# Reviewing a nanobody against a GIY-YIG domain-containing protein

A tyrosine on one of the target's strands marked the place where the starting nanobody's CDR1 and CDR2 converged. The target was a GIY-YIG domain-containing protein from a viral metagenome.

Target sequence: MNQNYIIYLLINSNHNKTYIGITNNQIRRIRQHNGEITGGAKYTTSNKQNGEWQYYGWIKSKDSILIKNRALSIEKKIKIKSKKSKGSPIERRINAINILLLENNDLEFMIYNH

Starting nanobody: QVQLQESGGGLVQAGGSLRLSCAASGTNFRLLLLGWYRQAPGKERELVASITIVGRTNYADSVKGRFTISRDNAKNTVYLQMNSLKPEDTAVYYCAVARRISGGGRAEYAYWGQGTQVTVSS

Folding the sequences together gives this model.
């Protein structure tokens, strides 16, 4: 019943735009964002001219599942903290994630290694 | 996968300087969280310096003010400028890439080069 969710961070290939979201299927979700299949967010699909989207990283639970409602709550907190942060789009996201991780020892941020 | 190659090590007298280089391939260098570690004989590997994707740096207390980490995204290279070298700086120096950030905000480094030997005469 409960699917395991992550909170992911995208960066475009021009490195000037970011997107934060949640998913239980990372492989399908990036295809949606890049317009290869339906279901992408308007922001990411409308910004394809700025380069393709790729995962920078994602937040997951270390030892358990992360249910949808908690993932949505974390996503919202990151968006709020990002708006309060200074710097480039990616700097604001990483700062927000670092603050979130200080408050949540059961979570970790995996950095995607292309 | 990421591949790292350190260079620039050697023998130098106390008070001297060296510049280490680390070339990265097989990945998107601009997105890497990078660090330099060192390991002296019989000691644990220690973080010396780190640099974020936006150029924010951090240093171990033992090297602060003497070492400078920098990155050149056009050359896919991270550097460690080492000035005012001491015999205590003798170690194999490793370039490293962070894989995760754990709860509490601490970066964990997972991918390593082969290392380059730095020997400061004593």
């Amino acid at each position: 019943m409960n699917q395991n969710y992550i909170i992911y961070l995208l960066i475009n290939s021009n490195h000037n735009k970011t997107y934060i979201g949640i998913t239980n299927n990372q492989i399908r979700r990036i295809r949606q964002h890049n317009g290869e299949i339906t279901g992408g967010a308007k922001y990411t699909t409308s910004n394809k001219q700025n380069g393709e989207w790729q995962y920078y990283g994602w937040i997951k639970s270390k030892d358990s599942i992360l249910i949808k409602n908690r993932a949505l709550s974390i996503e919202k907190k990151i968006k709020i903290k990002s708006k309060k942060s200074k710097g480039s789009p990616i700097e604001r996201r990483i700062n927000a994630i670092n603050i979130l991780l200080l408050e949540n020892n059961d979570l970790e941020f995996m950095i995607y290694n292309h | 996968q990421v591949q790292l190659q350190e260079s620039g090590g050697g023998l130098v007298q106390a008070g001297g300087s060296l510049r280490l280089s680390c070339a990265a391939s097989g990945t998107n260098f601009r997105l890497l969280l990078l660090g330099w570690y060192r390991q002296a004989p019989g000691k644990e590997r220690e973080l010396v310096a780190s640099i974020t994707i936006v150029g924010r740096t951090n240093y171990a207390d033992s090297v602060k003010g003497r070492f400078t980490i920098s990155r050149d995204n056009a050359k896919n290279t991270v550097y460690l400028q080492m000035n005012s070298l001491k015999p205590e700086d003798t170690a194999v120096y490793y370039c490293a890439v962070a894989r995760r950030i754990s709860g509490g905000g601490r970066a964990e480094y997972a991918y390593w080069g082969q290392g380059t030997q730095v020997t400061v005469s004593s």

Numbering runs sequentially along each chain, without an antibody scheme. That tyrosine, target Y56, lay between I11 and H15, which CDR1 touched, and the helical I90, E91 and I94, which CDR2 touched. CDR3 paired its backbone with the target strand carrying F109 and I111.

All structures and outcomes here were computed rather than measured, with a prediction of the interface deciding each comparison. Each step changed the current lead, meaning the best design up to that point.

## 1. I101F/S102N

In CDR3, binder I101 lay against target L101 and F109 and shared a backbone hydrogen bond with F109, while S102 grazed target L101, L107 and E108. The variant's affinity was estimated to be lower than the starting design's, and both changes were dropped. It could not be placed confidently. Phenylalanine may have been too bulky, but neither change was tested alone.

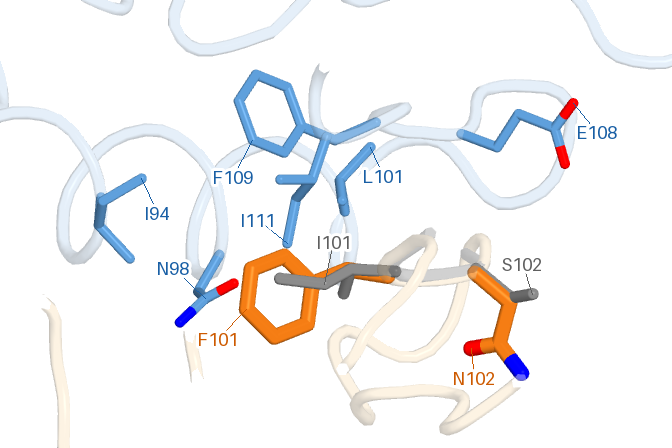
I101F/S102N near target L101, E108 and F109, with old side chains gray, new ones orange and target residues blue. Dashes in these pictures mark polar contacts in a single prediction; some don't hold up in repeat predictions, and the text doesn't count them.

## 2. G103D

Binder G103 in CDR3 made a backbone hydrogen bond with target L107. Benchmarked against the starting design, the variant ranked about equally for predicted binding and was not kept. D103 formed a salt bridge with target K62 and its neighbors gained packing, but binder G104 lost its backbone bond to target L101. The gains and losses may have canceled.

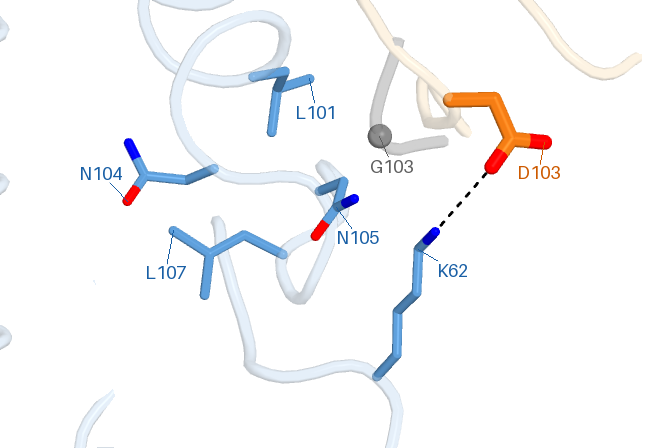
G103D beside target K62, L101 and L107.

## 3. N28Y/L31G

In CDR1, N28 brushed target H15 and Q54, and L31 rested on target I11, H15 and Y56. The binder carrying both changes roughly matched the starting design in modelled binding, so neither was adopted. The pose shifted, with Y28 taking over the leucine's partners and reaching target I90, while G31 made little contact. The ring apparently compensated for the missing leucine.

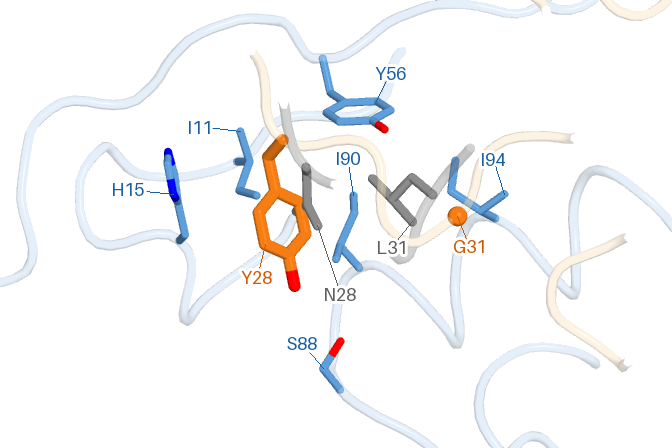
N28Y/L31G near target I11, H15 and Y56, with the old binder laid onto the new pose.

## 4. R100I/I101L

In CDR3, R100 formed a salt bridge with target E108 and leaned on M110, while binder I101 contacted target L101 and F109. Scored against the starting design, the variant's predicted binding was judged better, and it became the current lead.

I100 packed against target E108 and M110, and binder L101 kept both the packing and the backbone bond with F109. A β-branched isoleucine may suit this strand pairing better than a flexible arginine, though the leucine could also have contributed.

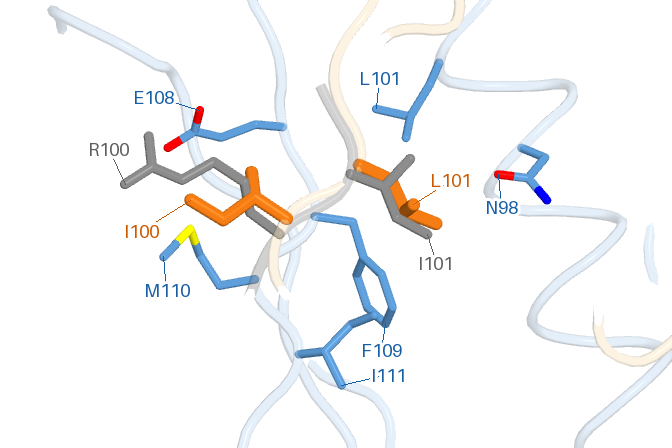
R100I/I101L along target E108, F109 and M110.

## 5. I53R/G103N

Binder I53 in CDR2 sat against target I90, E91 and I94, and G103 bonded to the backbone of target L107. Affinity was estimated to be far lower than the current lead's, and the pair was discarded. No reliable pose emerged. Placing a charge on a largely nonpolar patch or removing a flexible glycine could each have been responsible.

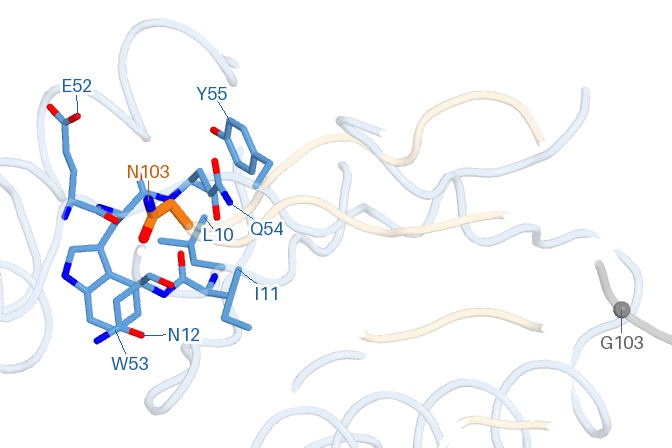
G103N with target I11, W53 and Q54, the variant laid onto the earlier design's pose.

## 6. N28Y

In the current lead, N28 touched target H15 and hydrogen-bonded to it. Against that design, the variant ranked lower for predicted binding and was set aside. Its placement was uncertain. Tyrosine had been tolerated alongside L31G in step 3, so it may have competed here with binder L31 for the same space.

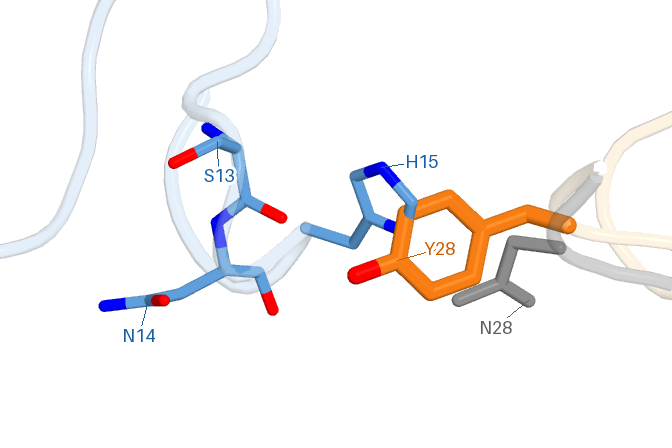
N28Y near target S13, N14 and H15, the variant laid onto the earlier design's pose.

## 7. I53M/I100Y

Binder I53 covered target I90, E91 and I94, and I100 covered target E108 and M110. With both replaced, the binder was predicted to underperform the current lead by a wide margin, so the isoleucines stayed. There was no dependable pose to interpret. Either site might prefer a compact, branched side chain to a longer or aromatic one.

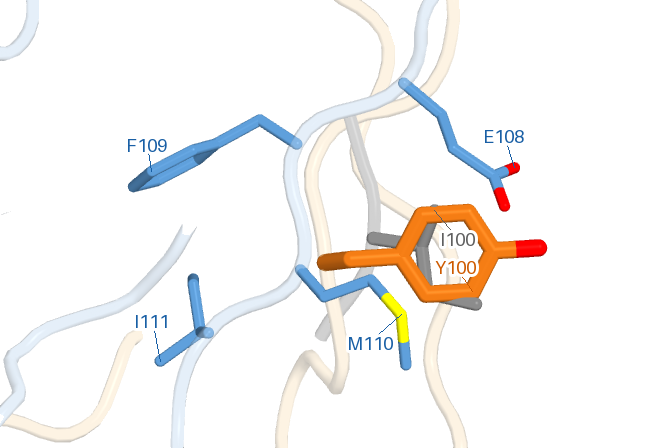
I100Y beside target E108, F109 and M110.

## 8. N28I/I100R

Binder N28 hydrogen-bonded to target H15, and I100 lay across target E108 and M110. Compared with the current lead, the variant's computed binding was judged worse, and it went no further. Its pose was unresolved. Isoleucine could not supply the side-chain hydrogen bond, and arginine undid part of step 4, so either could have mattered.

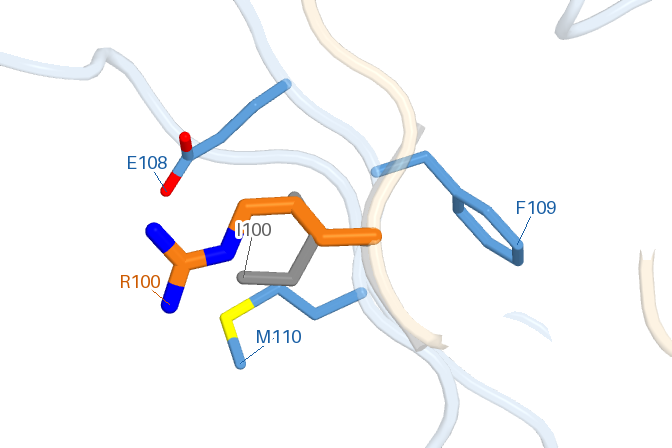
I100R beside target E108, F109 and M110.

## 9. S102T

Binder S102 in CDR3 only skimmed target K62, L101, L107 and E108. The variant's affinity was estimated to be higher than the current lead's, and T102 was carried forward.

The threonine itself scarcely reached target L101. Elsewhere, binder R56 gained a salt bridge with target E91, binder L101 met target I94, and R30 replaced N28 against target H15, while G103 lost its backbone bond. Threonine may have adjusted the loop's shape, since its own contacts did not explain the gain.

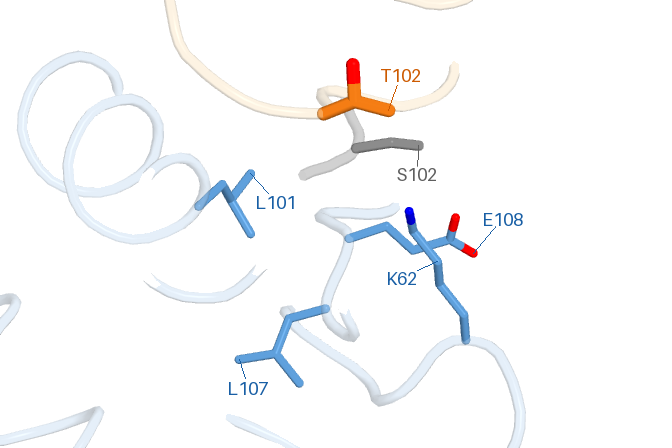
S102T among target K62, L101, L107 and E108.

## 10. L31H/R106I

Binder L31 nestled against target I11, H15 and Y56, whereas R106 in CDR3 hardly reached target L102. Benchmarked against the current lead, the variant ranked far lower for predicted binding and was rejected. It found no convincing pose. A polar ring in the leucine's largely hydrophobic seat seemed the likelier cause, although R106I could not be excluded.

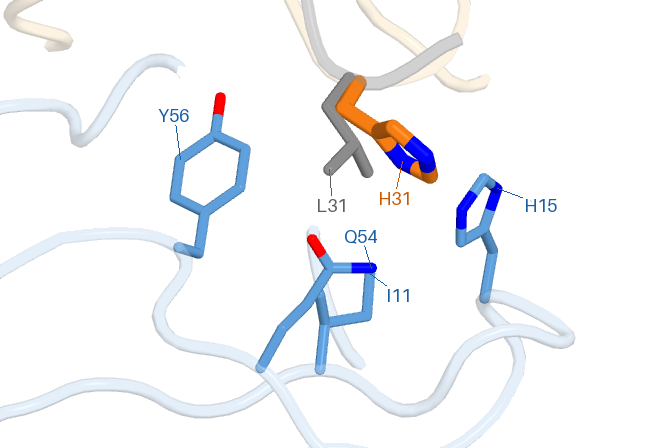
L31H near target I11, H15 and Y56, the variant laid onto the earlier design's pose.

## 11. A98G

Binder A98, at the base of CDR3, made only glancing contact with target I111. The glycine variant fell far short of the current lead in modelled binding, and alanine was retained. The complex could not be modelled with confidence. So slight a contact hardly explained the loss; glycine may instead have loosened the loop ahead of its strand pairing.

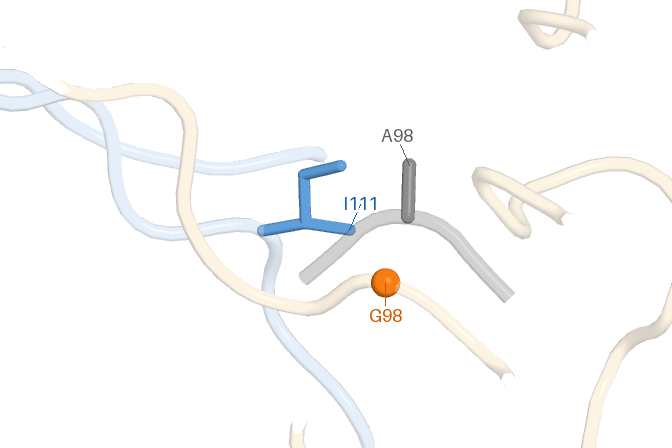
A98G next to target I111.

## 12. T102Y/G104P

In CDR3, T102 grazed target L101, and G104 made a backbone hydrogen bond with target N98. When the variant was scored against the current lead, its predicted binding was judged better, and both changes were kept.

Y102 lay against target K62 and E108, and P104 against the helical N98 and L102, while binder L101 lost contact with target I94. An aromatic ring can cover the carbon stems of charged side chains, and proline can stiffen a turn while adding nonpolar surface. Either might have outweighed the lost hydrogen bond.

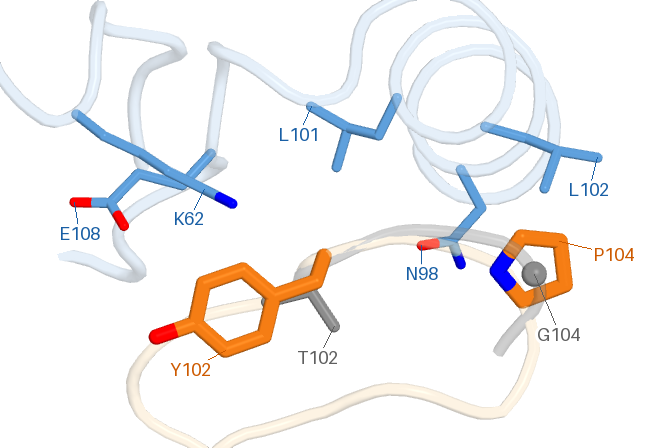
T102Y/G104P with target K62, N98, L102 and E108.

## 13. V54S

Binder V54 in CDR2 rested on target E91. Affinity was estimated to be higher with serine, and this variant became the current lead. S54 hydrogen-bonded to E91 through both side chain and backbone, and binder T52 gained a bond to the same glutamate. The carboxylate was probably better served by hydrogen-bond donors than by valine's methyl groups.

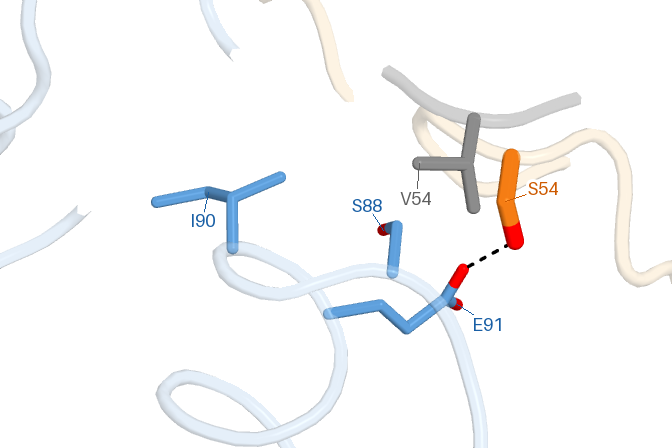
V54S near target S88, I90 and E91.

## 14. A98G/I100V

Binder A98 lightly touched target I111, and I100 packed against target E108 and M110. Set against the current lead, the variant ranked far lower for predicted binding and was abandoned. No trustworthy pose was obtained. A98G alone had been very costly in step 11 and could account for this result, leaving valine's effect unknown.

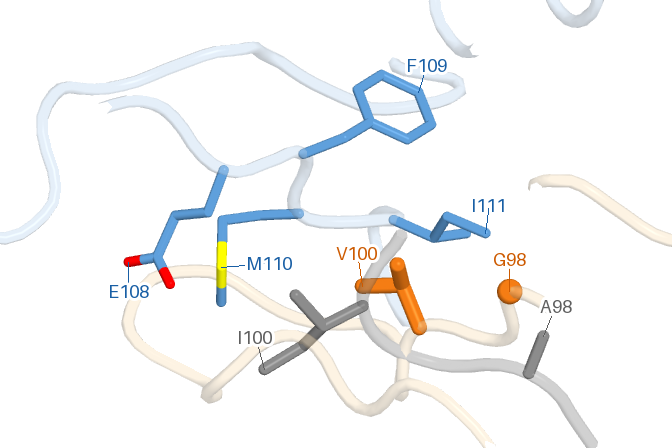
A98G/I100V along target E108, M110 and I111.

## 15. R30I/I100R

Binder R30 in CDR1 leaned on target H15, and I100 on target E108 and M110. The binder carrying this pair was predicted to underperform the current lead, which stayed in place.

I30 still touched H15, and R100 recovered the salt bridge with E108, but binder S54 lost a hydrogen bond to target E91. Together with steps 4 and 8, this suggested that isoleucine suited position 100 better despite the available charge pair, though that exchange was never isolated.

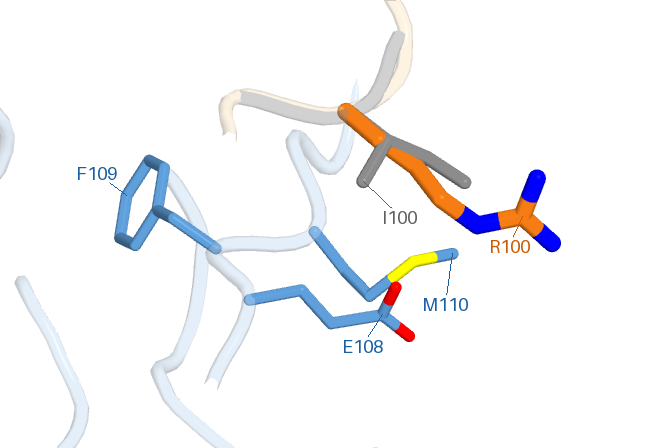
I100R with target E108, F109 and M110.

## 16. I100F

Binder I100, lying over target E108 and M110, was this time changed alone. Relative to the current lead, computed binding was judged far worse, and the change was dropped. The pose shifted, leaving F100 with only a faint contact to target N95. The ring probably did not fit beside the paired strands, consistent with the tyrosine-containing variant in step 7.

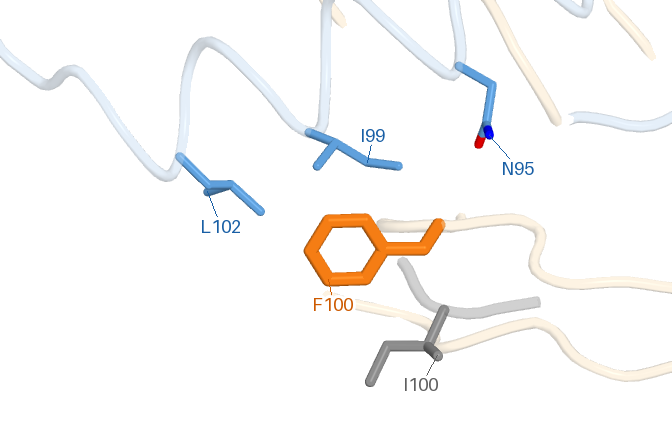
I100F near target N95, I99 and L102, with the old binder laid onto the new pose.

## 17. R30D

Binder R30 lay against target H15 without hydrogen-bonding to it. The variant's affinity was estimated to exceed the current lead's, and D30 was adopted. The aspartate formed a hydrogen bond to H15, while binder I53 lost its packing on target Y56. A short acceptor plausibly suited the histidine better than a long, positively charged side chain.

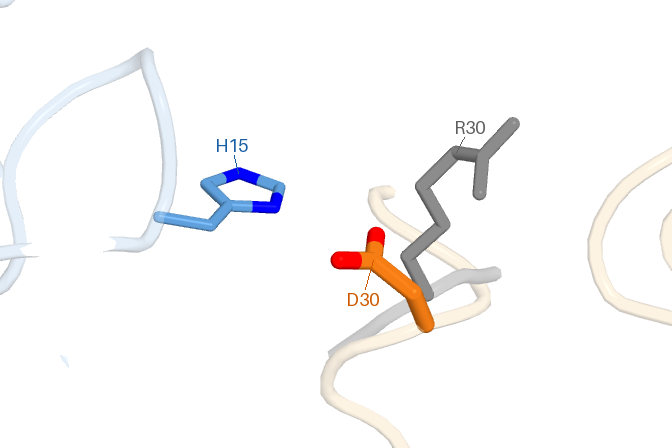
R30D beside target H15.

## 18. N28Q/S54D

Binder N28 rested against target H15, and S54 both touched and hydrogen-bonded to target E91. Benchmarked against the current lead, the variant ranked higher for predicted binding, and both changes were retained.

The longer Q28 hydrogen-bonded to target H15 and Q54. D54 bonded to the side chain and backbone of target S88 and kept the backbone bond to E91, although it brought two negative charges close together. The added bonds may have outweighed that repulsion, but neither change could be credited separately.

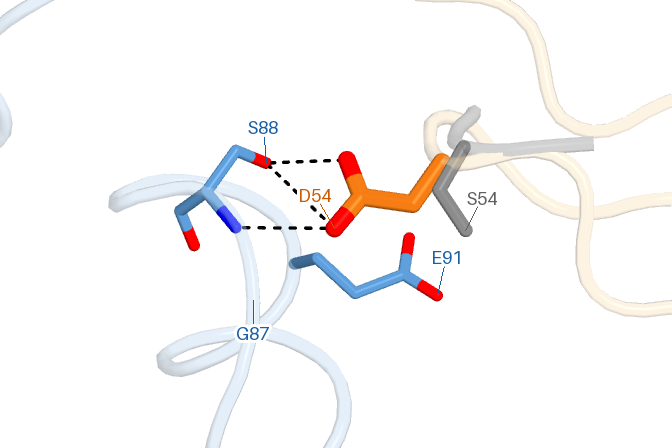
S54D near target G87, S88 and E91.

## The resulting design

The best design overall came from step 18 and ranked far above the start in predicted binding, with a confidently modelled interface. Relative to the start, it carried N28Q/R30D/V54D/R100I/I101L/S102Y/G104P.

Final nanobody: QVQLQESGGGLVQAGGSLRLSCAASGTQFDLLLLGWYRQAPGKERELVASITIDGRTNYADSVKGRFTISRDNAKNTVYLQMNSLKPEDTAVYYCAVARILYGPGRAEYAYWGQGTQVTVSS

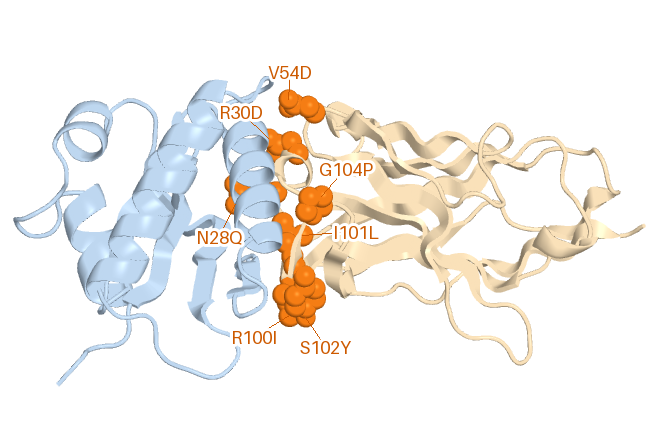
The whole final complex, with the target pale blue, the binder pale orange and side chains that differ from the start as orange spheres.

## What this target wants from a binder

The predictions favored a CDR3 whose backbone paired with target I111 and F109 through binder positions 99 and 101. Around that pairing they favored alanine at 98, isoleucine at 100 and leucine at 101. Tyrosine at 102 and proline at 104, introduced together, extended the packing to target K62, N98 and L102.

In CDR1 and CDR2, the favored arrangement was a hydrophobic center with a polar rim. Binder L31 and I53 covered target I11, Y56 and I90. Hydrogen-bonding side chains at binder 28 and 30 engaged target H15, and small polar ones at 52 and 54 engaged target E91 and S88.

The clearest things to avoid, each tested alone, were glycine at binder 98, phenylalanine at 100, and tyrosine at 28 while L31 remained. Arginine or tyrosine at 100, phenylalanine at 101, histidine at 31, and arginine or methionine at 53 were disfavored only in paired changes, so those warnings are less certain. A new salt bridge to target K62 or E108 did not guarantee better predicted binding.